Tuning a minibinder against a SnoaL-like domain

The target is a SnoaL-like domain-containing protein from Gammaproteobacteria: MAINQVHAATDKTALVEAEVYRWYNLFFPWSRGMSSRSEGAIKPLYDALANDFRVVLTDGEIMCRADYWERLWGLYGKRAGSPESHITNLSITALPGDCFLAVFDLVKDGITKKKVDSALMRVDQASPSGISWVYVHESEHERSFA

The starting binder has 67 residues: SPEEFLKMMQKQIIFGAEVLPKLLSSSSSSLSKADQPLILEVYVRDMQAYVKREVKEMKKEEEKKKK

Here is the predicted structure of the unmutated complex.
């Protein structure tokens, strides 16, 4: 009985972790041109974004949800031939109101630059996974220092 | 260097701390206005903790290469 209640709280964190991997496991093939180039292939990515979604891109530009559809569409195949990307060092902190802060790396084999993403995420039954992305800040930095 | 990484990431944390409140205070925010100060506090705290852990790992890697 008490264990089920603890697992339910842990399950929400597990759902957030699963959403981070789900999103990028769909995005990585898209960006490499390995998915069908169709709206149906990116709809599960776009539908996971909250209505008030914002992303701070690596150049400091802030993009809203409405503009992000066109960004996703334009990224098809742009990373074909690049090394595979991987999520590493994922950590999730619970916040009030069924919100979470996820912090993780996006790294590529043999590439010294990495992205560090911080994401505010929340439980949202309208999202395909039950978790939506509210805010993402992308930073790009050199990992290897001489 | 680990020191250069720390410096660059601290600048990014400062930038995020300036931008995030503006985004959260917008009229269409899905996050509670009452929770915004705590969200910002956790954001800065966790990003600083992440950076400190990464710098520590980079220094460990440097020590292994010396041996």

The site lies mostly on the target's strands, and the binder covers it with two helices joined by a loop. Helix 1 meets target Val56, Tyr135, His137, Ser139 and His141. Helix 2 runs over hydrophobic target residues Leu95, Pro96, Leu101 and Val103 toward the charged Asp105 and Lys114. All structures and outcomes here are computed, with no experiment behind them. Each variant makes its swaps in the running best binder.

Variant 1 makes Tyr43Phe and Asp46Glu in helix 2. Tyr43 hydrogen-bonds to target His137, while Asp46 bonds to target Thr93 and touches Leu101. The pair is predicted to bind better and becomes the running best. Both hydrogen bonds go, leaving Phe43 against target Ser118 and Glu46 against Leu101. Packing may matter more than polar bonds here, though neither swap can be credited alone.

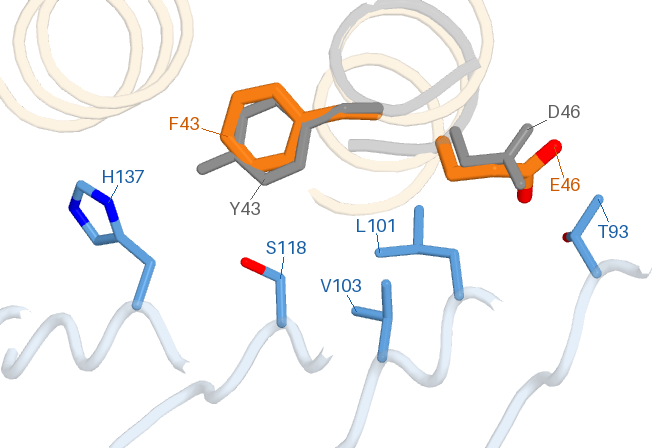
Tyr43Phe and Asp46Glu near target Thr93, Leu101, Ser118 and His137, with old side chains gray, new ones orange and target residues blue. Only one of the repeated predictions is pictured each time, with dashes for its possible hydrogen bonds; the description keeps to bonds found in a majority of the models.

Variant 2 tries Phe43Asp and Glu57Lys in helix 2, where Phe43 rests on target Ser118 and Glu57 grazes target Arg143. It is far inferior by the score and is dropped. No reliable pose emerges, plausibly because burying a carboxylate beside target Leu101 is costly.

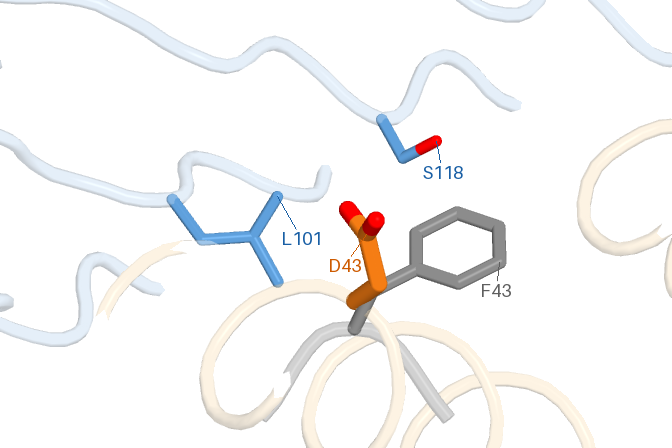
Phe43Asp laid onto the earlier pose, beside target Leu101 and Ser118.

Variant 3 combines Leu23His in helix 1 with Ile39Gln in helix 2. Leu23 lies against target Arg54 and Tyr135, and Ile39 against target Leu95 and Leu120. These swaps are predicted to destabilize the complex severely and are discarded. The binder cannot be placed with confidence, probably because two hydrophobic contacts turn polar at once.

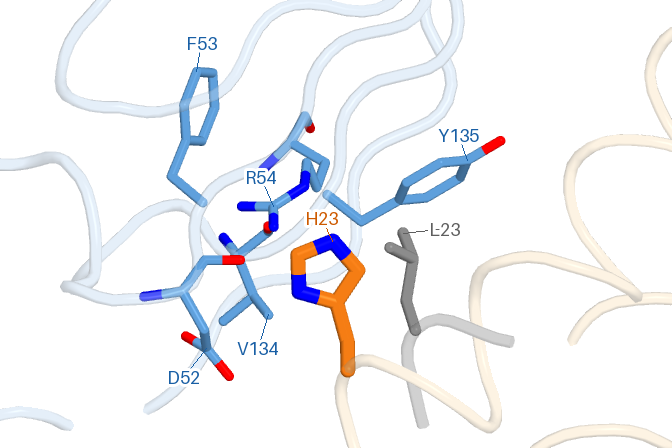
Leu23His near target Arg54, Val134 and Tyr135.

Variant 4 is Lys64Arg, at a helix 2 position with no lasting target contact. Predicted binding is about the same, so the running best stands. Arginine keeps the charge and also finds no partner, while binder Glu54 and Met58 lose target Arg143 at no evident cost.

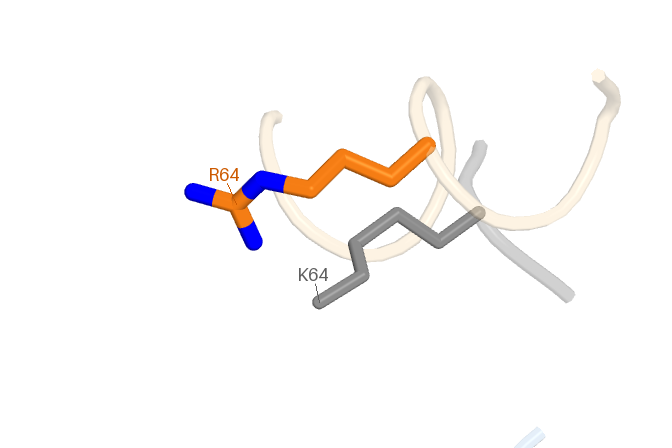
Lys64Arg, with no target residue close enough to draw.

Variant 5 changes the loop with Ser29Lys and Ser30Asp. Ser29 brushes target Asp52, and Ser30 hydrogen-bonds to target Asp52 and Arg122. It is predicted to bind worse and is set aside. Neither new residue holds onto the target, and repulsion between Asp30 and target Asp52 is one likely cause.

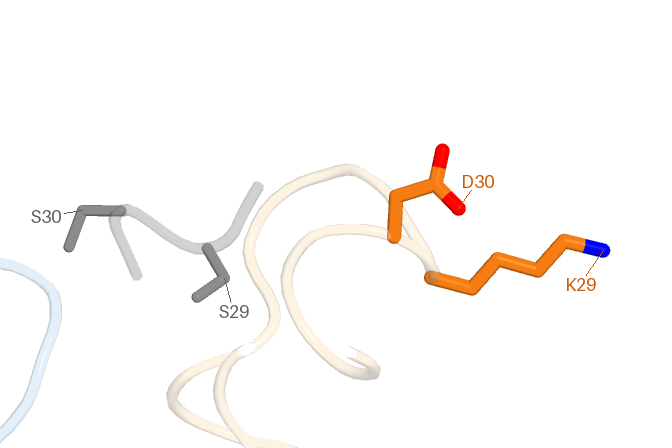
Ser30Asp and Ser29Lys, with the old binder laid onto the new pose and no target residue near enough to draw.

Variant 6 puts Asp35Met and Glu54Asp in helix 2. Asp35 touches target Pro96, and Glu54 forms salt bridges with target Lys114 and Arg143 while sitting near Asp105. Predicted binding is far worse, so neither swap is kept. With no dependable pose, contacts cannot show which is responsible.

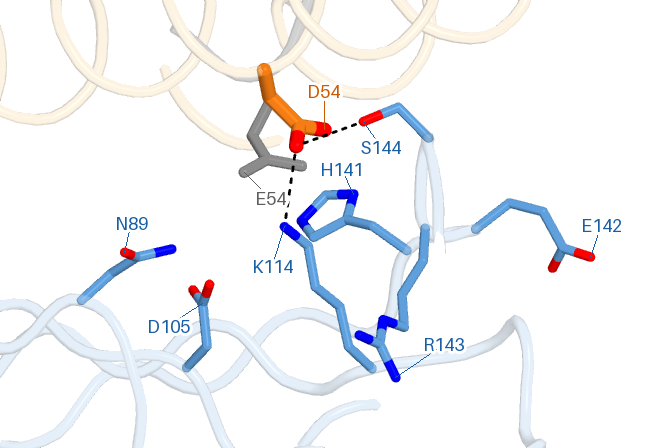
Glu54Asp near target Asp105, Lys114 and Arg143.

Variant 7 brings Phe15Tyr to helix 1 and Glu46Gln and Glu62Ile to helix 2. Phe15 sits on target Val56 and His137, Glu46 touches target Leu101, and Glu62 is free. The result is far inferior by the score and is rejected. Its placement is uncertain, but a buried hydroxyl at 15 or the lost charge at 46 could be to blame.

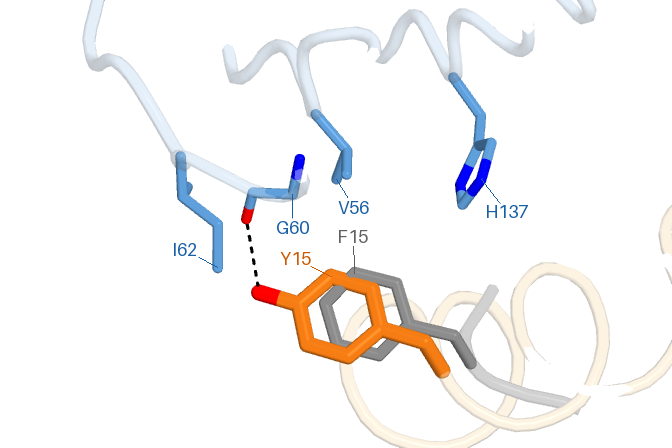
Phe15Tyr among target Val56, Gly60, Ile62 and His137.

Variant 8 makes Pro37Lys, Leu38Thr and Lys64Arg in helix 2. Only Leu38 has a steady partner, target Pro96. The set is predicted to stabilize the complex and is carried forward. Thr38 keeps that contact, while helix 1 contacts rearrange and binder Gln12 bonds to the backbone of target Val116. Since Lys64Arg alone changed little, the other swaps probably matter more, and removing proline may steady the helix.

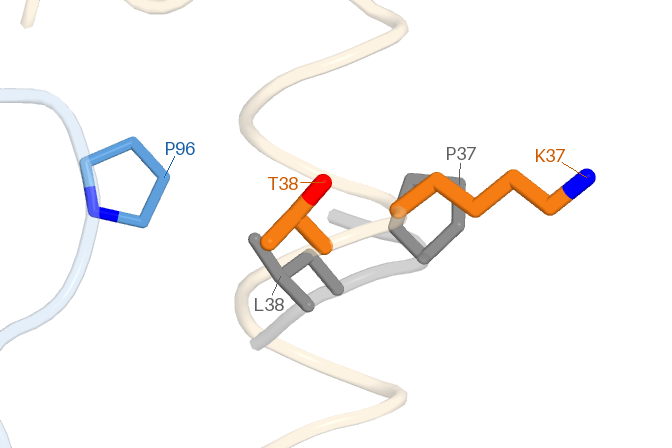
Leu38Thr and Pro37Lys near target Pro96.

Variant 9 pairs Gln12Ile with Phe43Leu. In helix 1, Gln12 hydrogen-bonds to target Ser118, Ser139 and the Val116 backbone, while Phe43 now leans on target Leu101. It is predicted to bind far worse and goes no further. No convincing pose remains. Isoleucine cannot make those side-chain bonds, and leucine may fill the ring's space poorly.

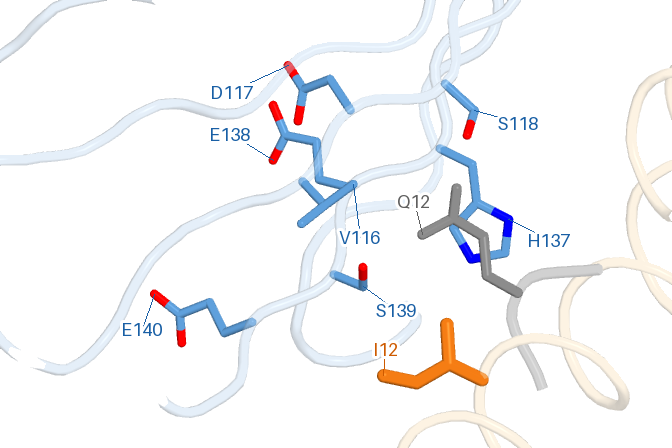
Gln12Ile near target Val116, Ser118, His137 and Ser139.

Variant 10 has Glu4Thr and Met8Arg in helix 1 and Met47Val in helix 2. Glu4 is free, Met8 lies along target Ser139, Glu140 and His141, and Met47 covers target Val103 and Ser118. A large destabilization is predicted, and the running best stays. Arg8 bonds to the backbone of target Glu140 and Thr4 stays free, but Val47 only skims Ser118. Short, branched valine may cost both packing and helix stability.

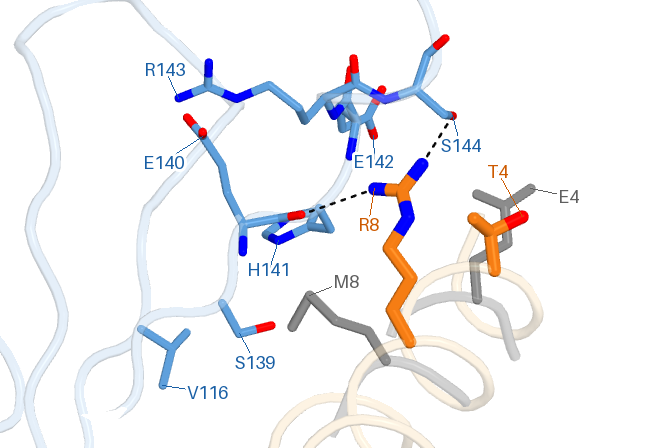
Met8Arg and Glu4Thr near target Ser139, Glu140 and His141.

Variant 11 tests Glu4Ser and Leu20Met in helix 1, where Glu4 has no partner and Leu20 touches target Tyr135. It is inferior by the score and is not kept. Met20 still meets Tyr135 and Ser4 remains free. Other helix 1 contacts shuffle without clearly explaining the decline.

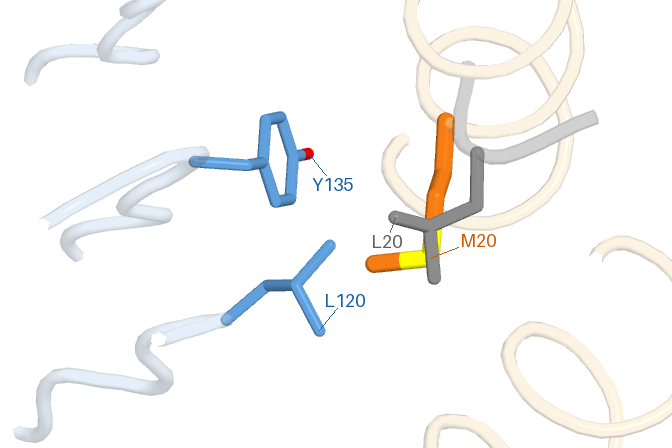
Leu20Met beside target Leu120 and Tyr135.

Variant 12 makes Phe43Met and Glu46Arg. Both old residues touch target Leu101, and Glu46 also touches Thr93. The pair is predicted to bind far worse and is dropped. The binder shifts, with Met43 reaching target Leu101, Leu120 and Tyr135, and Arg46 bonding to target Ser91. These new contacts apparently fail to make up for losing the ring, the acid or the earlier pose.

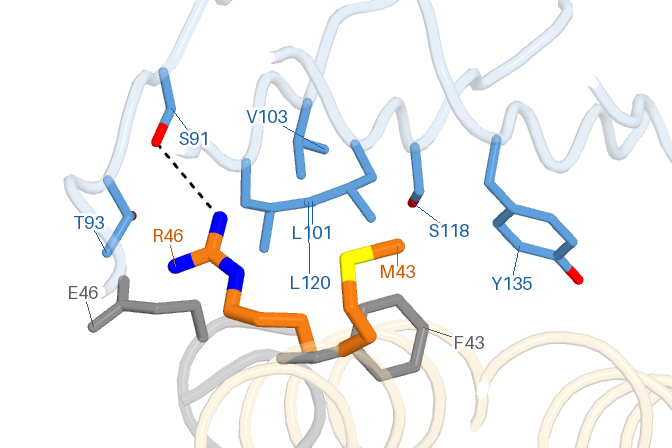
Glu46Arg and Phe43Met near target Ser91, Leu101, Leu120 and Tyr135.

Variant 13 introduces Asp35Asn, Tyr50His and Glu54Gln in helix 2. Asp35 touches target Pro96, Tyr50 bonds to target Asp105 and lies on Val103 and Val116, and Glu54 pairs with target Lys114. It is level by the score, leaving the running best unchanged. Asn35 keeps Pro96, and both His50 and Gln54 bond to Asp105. Relief of repulsion from Asp105 may offset the lost salt bridge.

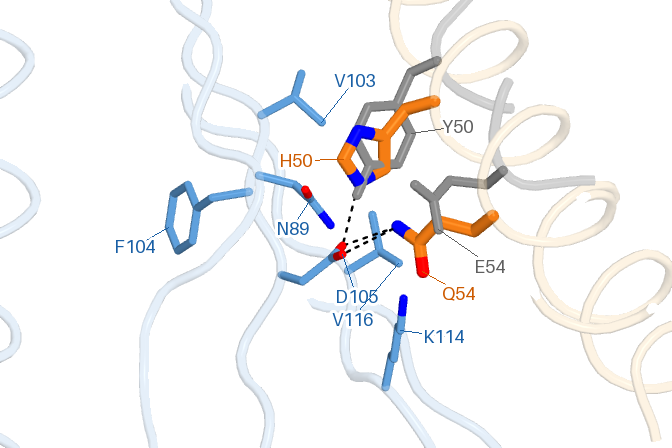
Tyr50His and Glu54Gln near target Val103, Asp105, Lys114 and Val116.

Variant 14 is Gln12Glu alone. Gln12 bonds to target Ser118, Ser139 and the Val116 backbone, and touches His137. The swap is predicted to stabilize the complex and joins the running best. Glu12 hydrogen-bonds to target His137 and Ser139, and binder Val19 regains target Ile62. A carboxylate probably suits these donors better than an amide does.

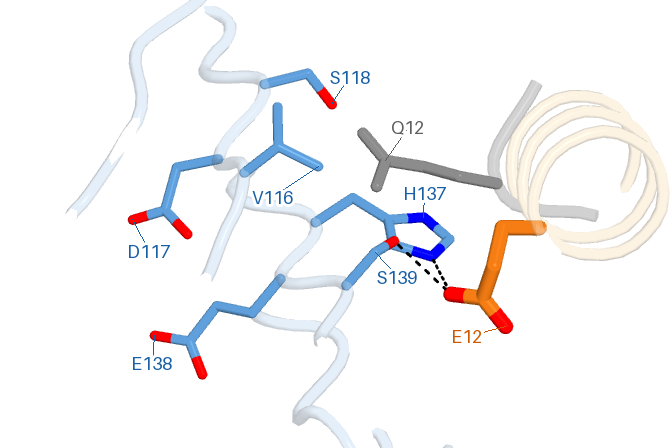
Gln12Glu near target Ser118, His137 and Ser139.

Variant 15 combines Glu54Asp and Met58Asn in helix 2. Glu54 pairs with target Lys114, and Met58 just reaches target His141. Predicted binding hardly moves, and neither swap is adopted. Asp54 keeps the salt bridge and Asn58 meets target Phe145. This casts suspicion on Asp35Met in variant 6, although the backgrounds differ.

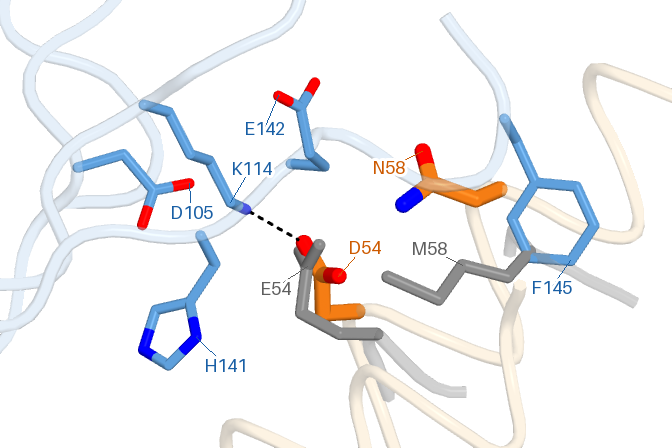
Glu54Asp and Met58Asn near target Asp105, Lys114, His141 and Phe145.

Variant 16 makes Ser1Gly at the free N-terminus and Phe5Leu in helix 1, where Phe5 rests on target His141. It is superior by the score and becomes the running best. Leu5 keeps that contact, and binder Met9 now touches His141 too. The smaller side chain may let the helix settle, but the two swaps are not tested separately.

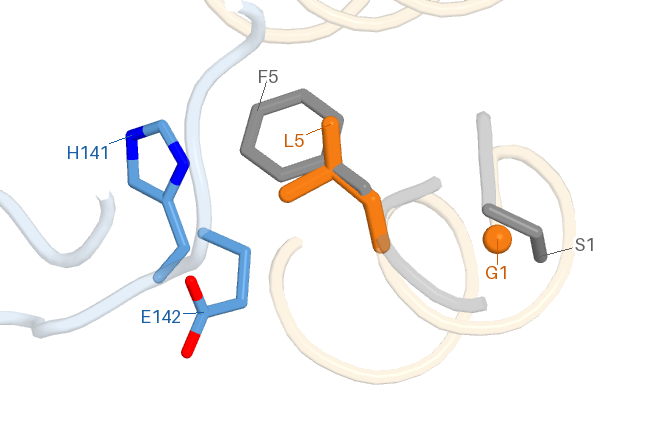
Phe5Leu and Ser1Gly with target His141 and Glu142.

Variant 16 is the overall best, with a confidently modelled interface and far better predicted binding than the start. It carries Ser1Gly, Phe5Leu, Gln12Glu, Pro37Lys, Leu38Thr, Tyr43Phe, Asp46Glu and Lys64Arg.

Its sequence is: GPEELLKMMQKEIIFGAEVLPKLLSSSSSSLSKADQKTILEVFVREMQAYVKREVKEMKKEEERKKK

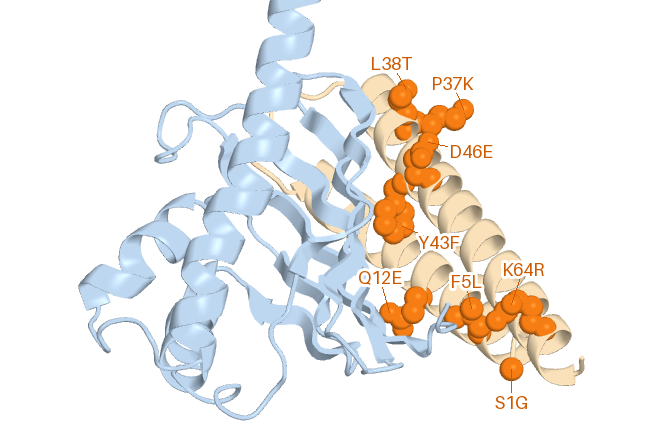
The final complex, with the target pale blue, the binder pale orange and side chains that differ from the start as orange spheres.

Against this target, the predictions favor a hydrophobic face with a few well-placed polar groups. Binder Phe15 covers target Val56 and Ile62, binder Leu20 and Leu23 meet target Tyr135, and binder Ile39, Phe43 and Met47 span target Leu95, Leu120, Ser118 and Val103. Nonpolar residues at binder positions 5, 8 and 9 gather around target His141. The only gain traced to a single swap is glutamate at 12, facing target His137 and Ser139. Phenylalanine at 43 and an acid at 46 also appear favored, while positions 50 and 54 tolerate other polar partners for target Asp105 and Lys114.

The predictions argue against adding polarity at binder positions 15, 23, 39 or 43, shortening Met47, making position 12 hydrophobic, or placing an acid near target Asp52. Each warning comes from combined swaps, so the blame at any one position remains an inference.